The target is a SWIM zinc finger family protein from the Rhizobium/Agrobacterium group, or possibly one domain of it: MKITQHHISSLFDERYIERGNQYFEAGMVEFVSIKHDEIIARCMGTRRYKVELWFDGTRLSGKCWCPAFAEFGPCKHMAAVALAVQRGSKSYAPSPIYQAQTAELDAVERRLNRMRKAELIELIWHLANDENEILYFLDGDETKRI

The starting binder is an antibody Fv: VH: QVQLQESGPGLVKPSETLSLTCTVSGFSVSGKPWHWVRQAPGKGLEWLGVILEDLDTDYNTPFTSRLTISVDTSKNQFSLKLSSVTAADTAVYYCARISLVFRGHWGQGTLVTVSS VL: EIVLTQSPDFQSVTPKEKVTITCRASQSVDSYLHWYQQKPDQSPKLLIKHASTLESGIPSRFSGSGSGTDFTLTINSLEAEDAATYYCQQARSFPFTFGQGTKLEIK

This is the structural model for those sequences.
């Protein structure tokens, strides 16, 4: 995937490009997979957010699991990932600070992956008692990508 | 059930600071963007600004020097301060959750009058 | 900043009729557009988010369509309770902006 400055400036507000660059330069982006039309990454903001970028040959789009994406669409975490793809070296790796902050999150993710589907469903219902917005993800239209 | 409720003085003298608090019930104020919007009597709606989930703020251009939005997680509240007010700042002030995906929530609004 | 222009400013409508309100943006807002209803002395009430998604608890007679610069709110069979002022609002770029409003009255 080759991301140009035009792709980035067309998708993101200027404020988010600058904030995204700060995350990229701080080494807060981790790549999960890199394909010619799809990037799956993580970006450490307040939490570790999943980021997906999509490219159809002319237009950059994507999704982030952060609260700002739910309100504004394209966010600084997506910009950070796009900049890491555009400007990162072949040897790019997240910083030691990122790795230290996320070590416990990896253990949590492994525990979640070992849970049965029924257990995860019960957990979601318990969480929904405190945060009913969790249930809105079930009603979301995934085809409304940016 | 999520509810937002504005509170604060209804009368503020010119040149002083307008200070409002939005109390959030039904879910946590933490980790979510929150907005302030106002409406002058008989006029349309004007977005003032947002505090983001990471406490970064974005303010409407005329307010960048006078507006402060903040969060108090211990009280489950977020607040607005608007300094150096004039009669032009007389309006109903709303706190709000605005989302492309999640349910929107608006407070009932509170009228603030700027007068001597 | 992105200017939203609504049409019409005012409309007097017979119950059960179809009502169409338009919102035109001065530049593309993609689909980041919301519709609100506001009754006198009340806060705005979200009807449609993200151009076309009906908010939970809003009657199905309300619908939204459009993308880019041209958007439409439709009320398929107007009811007396729908008398209100309607606003569009874009969430594509800061500052967020609102249309000037469209007031609906019942004949």
């Amino acid at each position: 995937m080759k991301i140009t400055q035009h792709h980035i400036s067309s998708l993101f507000d200027e404020r988010y490009i600058e904030r995204g660059n700060q995350y990229f330069e701080a080494g807060m982006v981790e790549f999960v997979s890199i394909k010619h039309d799809e990037i799956i990454a993580r970006c450490m903001g307040t939490r570790r957010y999943k980021v997906e970028l999509w490219f159809d040959g002319t237009r950059l789009s994507g999704k982030c699991w952060c609260p700002a994406f739910a309100e504004f669409g394209p966010c600084k975490h997506m910009a950070a990932v796009a900049l890491a793809v555009q400007r990162g070296s072949k040897s790019y790796a997240p910083s030691p600070i990122y790795q230290a902050q996320t070590a416990e999150l990896d253990a949590v993710e492994r525990r979640l992956n070992r849970m049965r589907k029924a257990e995860l469903i019960e957990l979601i219902w318990h969480l929904a008692n405190d945060e009913n917005e969790i249930l809105y993800f079930l009603d979301g239209d995934e085809t409304k990508r940016i | 059930q999520v509810q937002l409720q504005e509170s604060g003085p209804g009368l503020v003298k010119p040149s002083e600071t307008l200070s409002l608090t939005c109390t959030v019930s039904g879910f946590s104020v933490s980790g979510k963007p929150w907005h302030w919007v106002r409406q002058a009597p008989g006029k349309g709606l004007e977005w003032l600004g947002v505090i983001l989930e990471d406490l970064d703020t974005d303010y409407n251009t005329p307010f960048t020097s006078r507006l402060t939005i903040s969060v108090d997680t211990s009280k489950n509240q977020f607040s607005l301060k608007l300094s150096s007010v004039t009669a032009a700042d007389t309006a109903v002030y709303y706190c709000a959750r605005i989302s492309l995906v999640f349910r929107g929530h608006w407070g009932q609004g509170t009228l603030v009058t700027v007068s001597s | 900043e992105i200017v939203l222009t609504q049409s019409p400013d005012f409309q007097s409508v017979t119950p059960k009729e179809k009502v169409t309100i338009t919102c035109r943006a001065s530049q593309s807002v993609d689909s980041y557009l919301h519709w609100y209803q506001q009754k006198p002395d009340q806060s705005p009430k979200l009807l449609i988010k993200h151009a076309s998604t009906l908010e939970s608890g809003i009657p199905s007679r309300f619908s939204g369509s459009g993308s880019g610069t041209d958007f439409t709110l439709t009320i398929n069979s107007l009811e007396a309770e729908d008398a209100a002022t309607y606003y569009c609002q874009q969430a594509r770029s800061f500052p967020f902006t609102f249309g000037q409003g469209t007031k609906l009255e019942i004949k």

The site combines a largely nonpolar patch around Pro67, Ala70 and Phe72, a basic region of Arg15, Arg19 and Lys76, and the acids Glu71, Glu131 and Glu133. Antibody residues are marked heavy or light and numbered sequentially along each chain; unmarked residues are the target's. Every structure and binding outcome here comes from computation rather than experiment. Each design is compared with its parent, the best so far.

Heavy F27N with heavy P33L makes the predicted interaction stronger than in the starting antibody. In CDR-H1, heavy Phe27 rests against Glu131, whereas asparagine hydrogen-bonds to Glu133 and the backbone of Asn132. Heavy Leu33 keeps the proline's contacts with Glu71 and Phe72 and also reaches Pro67 and Ala68. Better polar pairing and fuller nonpolar coverage may both help, and this design becomes the parent.

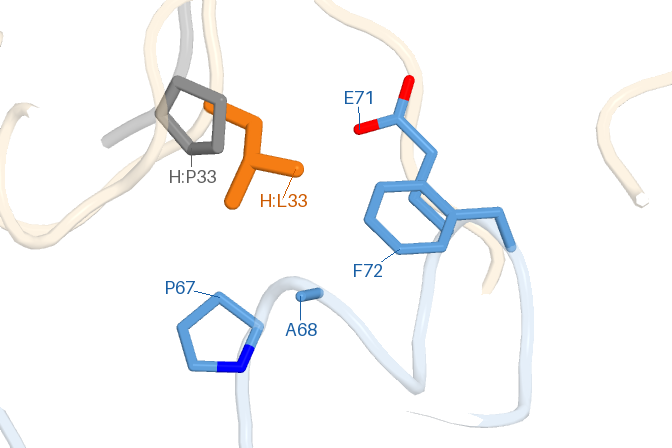
Heavy P33L beside Pro67, Ala68, Glu71 and Phe72, with the old side chain gray, the new one orange and target residues blue. Throughout, dashed lines are the polar contacts of just the one model drawn; the text follows the consensus of the predictions, so the two can differ.

With heavy N27S and light F94L, predicted affinity roughly matches the parent's. Heavy Ser27 trades the bonds to Asn132 and Glu133 for one to Glu131. In CDR-L3, light Leu94 gives up Phe72 but gains Asp13. The exchanges may cancel, and neither change is kept.

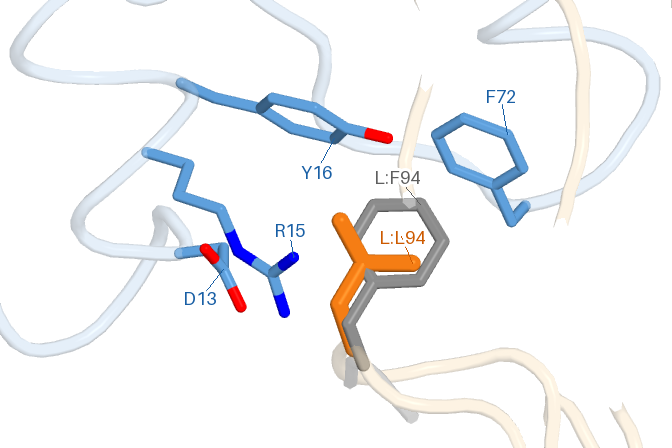
Light F94L with Asp13, Arg15, Tyr16 and Phe72.

Under heavy G31I and heavy D56N, modelled binding deteriorates sharply, and no reliable pose emerges. In the parent, heavy Gly31 grazes Pro67, while heavy Asp56 in CDR-H2 forms salt bridges with Arg19 and Lys76. Added bulk, lost charge or both could be responsible.

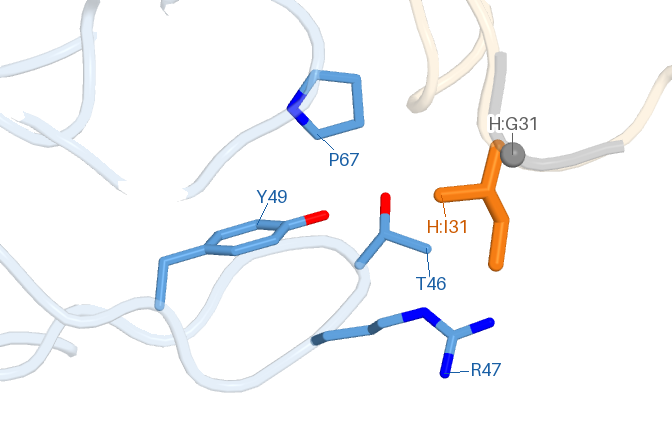
Heavy G31I laid onto the parent's pose, near Thr46, Arg47, Tyr49 and Pro67.

For heavy G31T with heavy V101Y, the computed strength of binding shrinks. Heavy Thr31 only brushes Arg47 and Pro67. In CDR-H3, heavy Tyr101 retains Ala70 and swaps Phe137 for Lys144. Hydrogen bonds to Asn132 disappear elsewhere, but other contacts form, so the cause is unclear.

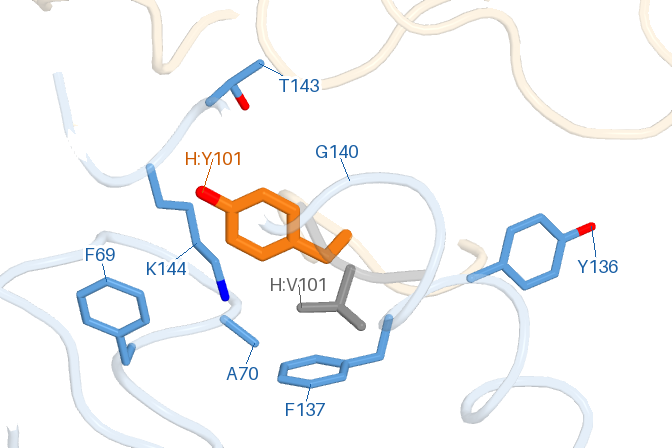
Heavy V101Y among Ala70, Tyr136, Phe137 and Lys144.

The complex bearing heavy D54E and light R92G is predicted to be looser than the parent's. Heavy Asp54 pairs with Lys76, but the longer glutamate finds no stable partner despite having the same charge. Light Gly92 loses the arginine's bond to the Leu11 backbone. The antibody also docks differently, which makes either loss hard to weigh.

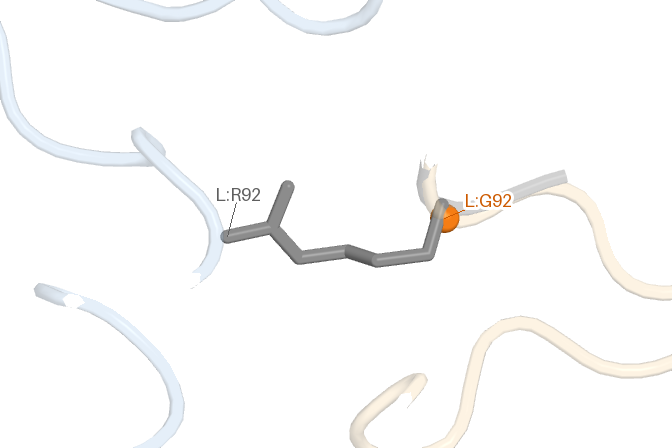
Light R92G, with the parent laid onto the new pose and no target residue near enough to draw.

Heavy E53K with heavy D56L makes the predicted interaction far weaker, leaving no dependable pose. The parent's heavy Glu53 lies against Pro67, and heavy Asp56 pairs with Arg19 and Lys76. Removing two acids and adding a lysine probably spoils this loop's match to the basic region.

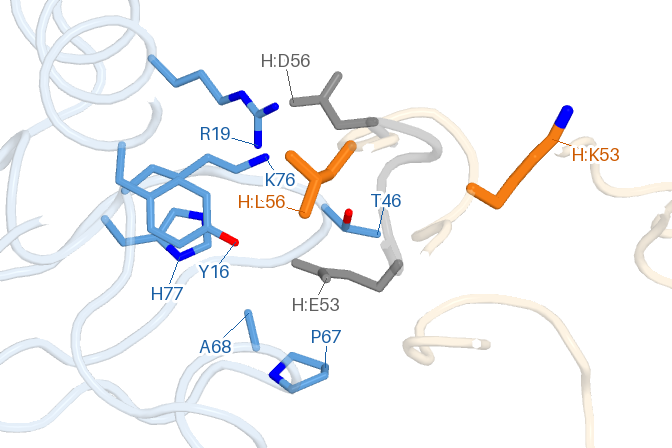
Heavy E53K and D56L on the parent's pose, near Arg19, Thr46, Pro67 and Lys76.

With heavy L52D and light F96L, predicted affinity increases. Heavy Leu52 touches Phe72, whereas aspartate forms a salt bridge with Lys76. Light Leu96 maintains the phenylalanine's contact with Phe72. Nearby, heavy Glu53 and heavy Asp54 gain hydrogen bonds to Thr46, although some bonds to Asn132 and Glu133 go. The extra acid plausibly helps, but its effect is not isolated. Both changes enter the parent.

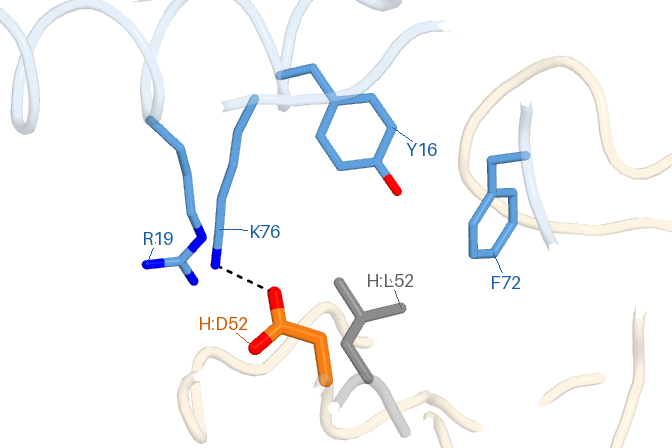
Heavy L52D with Tyr16, Arg19, Phe72 and Lys76.

Under heavy D52G and light S93I, modelled binding deteriorates. Heavy Gly52 cannot bridge to Lys76, and its neighbours lose those new bonds to Thr46. Light residue 93 only skims Asp13 in either form, so the missing aspartate is the likelier cause.

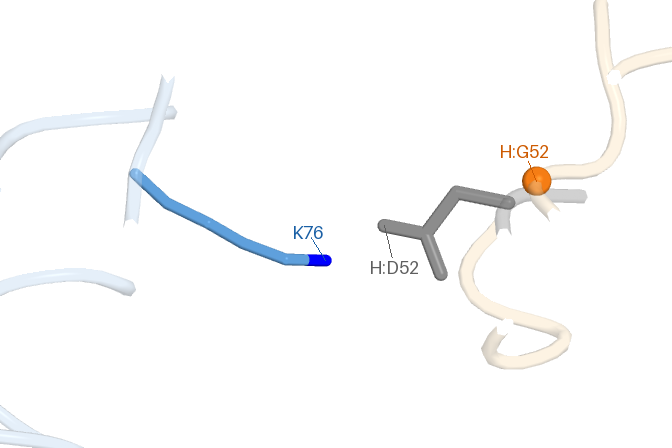
Heavy D52G beside Lys76.

For heavy D54Y with light H50M, the computed strength of binding shrinks greatly. Heavy Asp54 now hydrogen-bonds to Tyr23, Thr46 and His77 while pairing with Lys76. Tyrosine occupies the same spot and keeps some bonds, but loses the salt bridge, and heavy Asp56 parts from Arg19. In CDR-L2, light Met50 drops the histidine's contact with Ile146. A bulky, neutral ring seems poorly suited to the aspartate's polar niche.

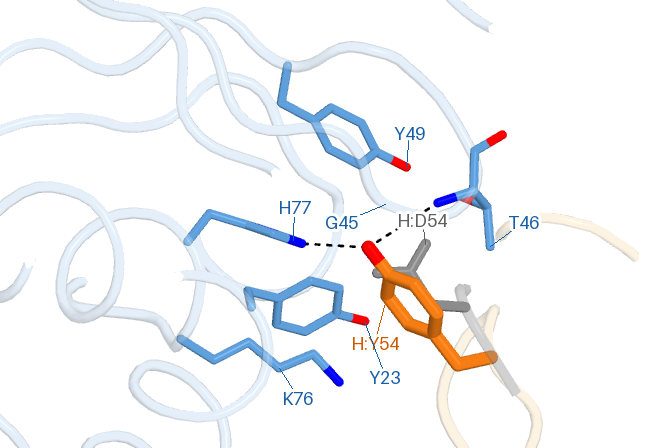
Heavy D54Y among Tyr23, Thr46, Lys76 and His77.

The complex bearing heavy K32R and heavy L100G is expected to be about as tight as the parent, which stays. The salt bridge from heavy residue 32 moves from Glu131 to Glu133. Heavy Gly100 gives up the leucine's packing against Glu71, Phe72 and Ile146, and its backbone bond to Ala70. New contacts from heavy Ile98 and heavy Val101 may compensate.

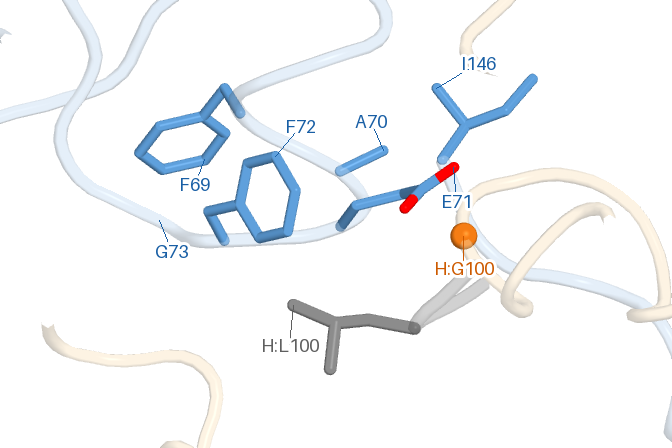
Heavy L100G near Ala70, Glu71, Phe72 and Ile146.

Heavy G31P with heavy E53D makes the predicted interaction weaker. Heavy Pro31 meets Arg47 and Pro67 more fully than glycine does, while heavy Asp53 stays on Pro67 and exchanges a backbone bond to Thr46 for a bond to Tyr49. These contacts do not explain the decline. Every design replacing heavy Gly31 has fared worse, hinting that its small size or flexibility matters, though it never changes alone.

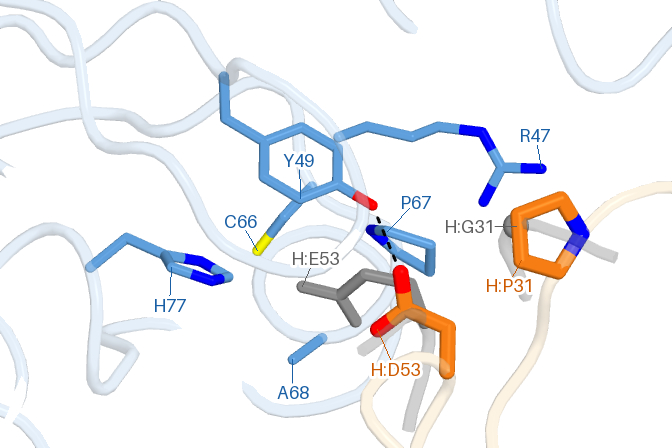
Heavy E53D and G31P near Arg47, Tyr49 and Pro67.

With light Y32K and light F94E, predicted affinity is about level with the parent's. In CDR-L1, light Lys32 replaces packing against Pro74 with a bond to the Phe72 backbone. Light Glu94 gains a salt bridge to Arg15, but leaves Tyr16 and Phe72 and sits near the like-charged Asp13. Gains and costs appear balanced, and the parent stands.

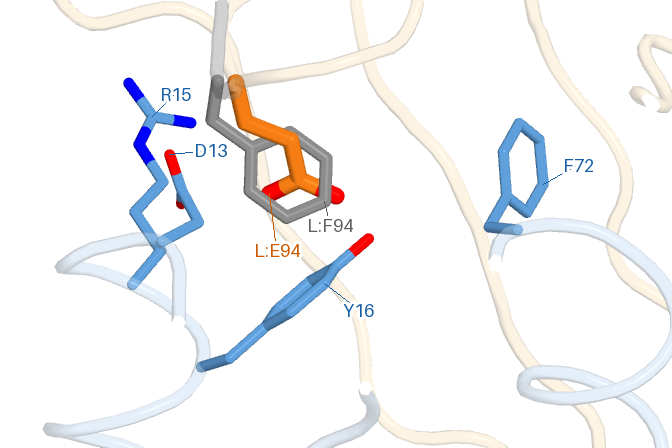
Light F94E with Asp13, Arg15, Tyr16 and Phe72.

Under heavy D54N and light S93A, modelled binding declines. Heavy Asn54 still bonds to Tyr23 and Thr46 but loses His77 and the Lys76 salt bridge. Light Ala93, like serine, hardly reaches Asp13. Because asparagine nearly matches aspartate in shape, this suggests that the charge itself matters.

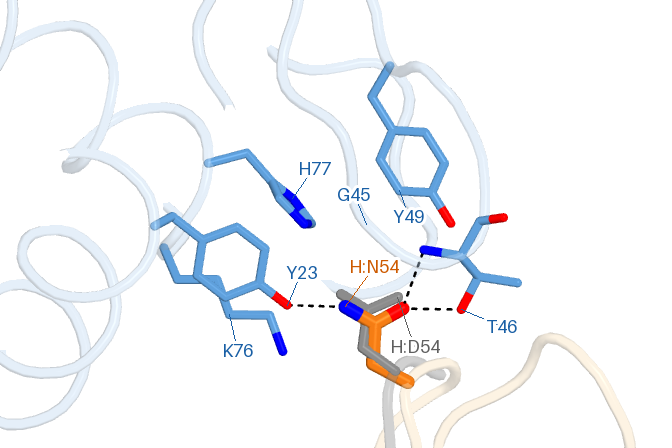
Heavy D54N among Tyr23, Thr46, Lys76 and His77.

For heavy D58K with light Y32N, the computed strength of binding falls. Heavy Asp58 forms a salt bridge with Arg15, whereas lysine merely lies against it, bringing like charges together. Light Asn32 trades Pro74 for a bond to the Phe72 backbone. Lysine made that same trade in a design that held level, so the charge reversal is the stronger suspect.

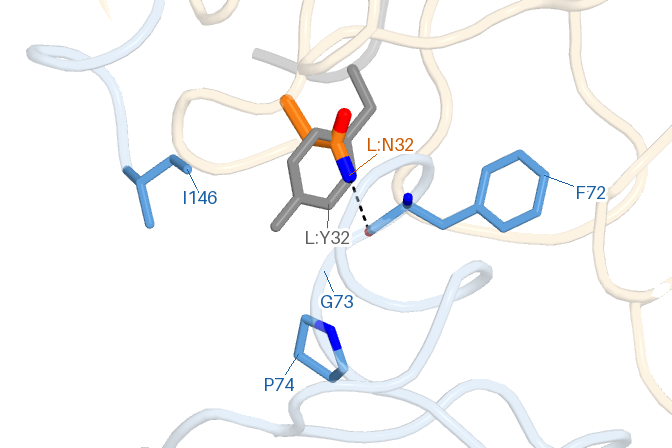
Light Y32N near Phe72, Gly73, Pro74 and Ile146.

The complex bearing heavy N27K and heavy D58E is predicted to be tighter than the parent's. Where asparagine bonds only to Glu133, heavy Lys27 forms salt bridges with Glu131 and Glu133 and hydrogen-bonds to Asn132. Heavy Glu58 keeps Arg15 and adds a bridge to Arg19. Each longer side chain spans two opposite charges, which probably explains the gain, and both are carried forward.

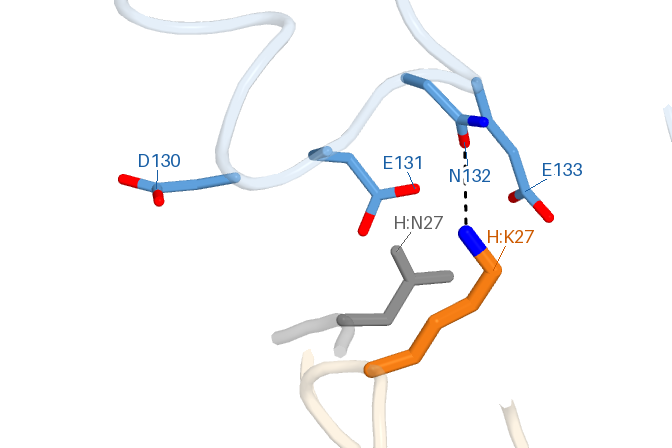
Heavy N27K beside Asp130, Glu131, Asn132 and Glu133.

Heavy D52Q with heavy E53S makes the predicted interaction far weaker, and the antibody cannot be placed with confidence. In the parent, heavy Asp52 pairs with Lys76, and heavy Glu53 touches Pro67 and bonds through its backbone to Thr46. Stripping two acids from CDR-H2 again appears costly.

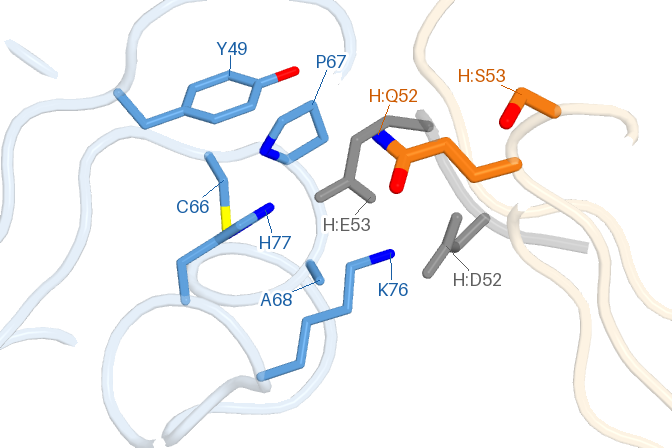
Heavy E53S and D52Q on the parent's pose, near Tyr49, Pro67, Lys76 and His77.

The best design overall carries heavy F27K, P33L, L52D and D58E with light F96L, and is predicted to bind far better than the start, through a confidently modelled interface: VH: QVQLQESGPGLVKPSETLSLTCTVSGKSVSGKLWHWVRQAPGKGLEWLGVIDEDLDTEYNTPFTSRLTISVDTSKNQFSLKLSSVTAADTAVYYCARISLVFRGHWGQGTLVTVSS VL: EIVLTQSPDFQSVTPKEKVTITCRASQSVDSYLHWYQQKPDQSPKLLIKHASTLESGIPSRFSGSGSGTDFTLTINSLEAEDAATYYCQQARSFPLTFGQGTKLEIK

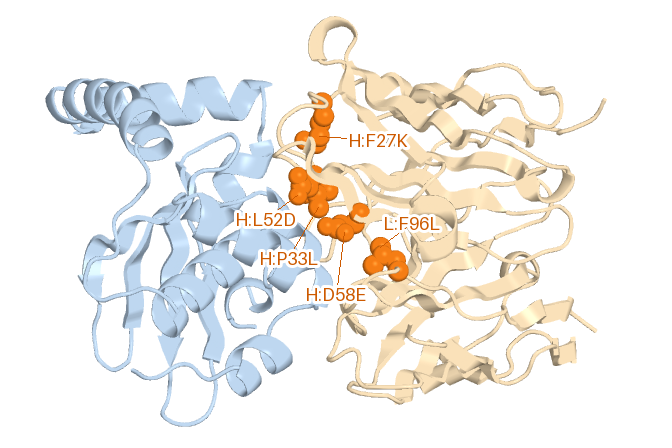
The whole final complex, with the target pale blue, the binder pale orange and side chains that differ from the start as orange spheres.

Above all, the predictions favor an acidic CDR-H2 facing Arg15, Arg19 and Lys76: aspartate at heavy 52, 54 and 56, and glutamate at heavy 53 and 58. Length seems to matter alongside charge, since designs with glutamate, asparagine or tyrosine at heavy 54 all fall behind. Opposite Glu131 and Glu133, they favor long basic side chains at heavy 27 and 32. Over the nonpolar patch, leucine suits heavy 33 and suffices at light 96.

Heavy 100 and light 94 appear more tolerant. The changes to avoid are those that neutralize or reverse the CDR-H2 acids, and probably any that replace heavy Gly31. Because changes always come in pairs here, each preference at a single position remains an inference.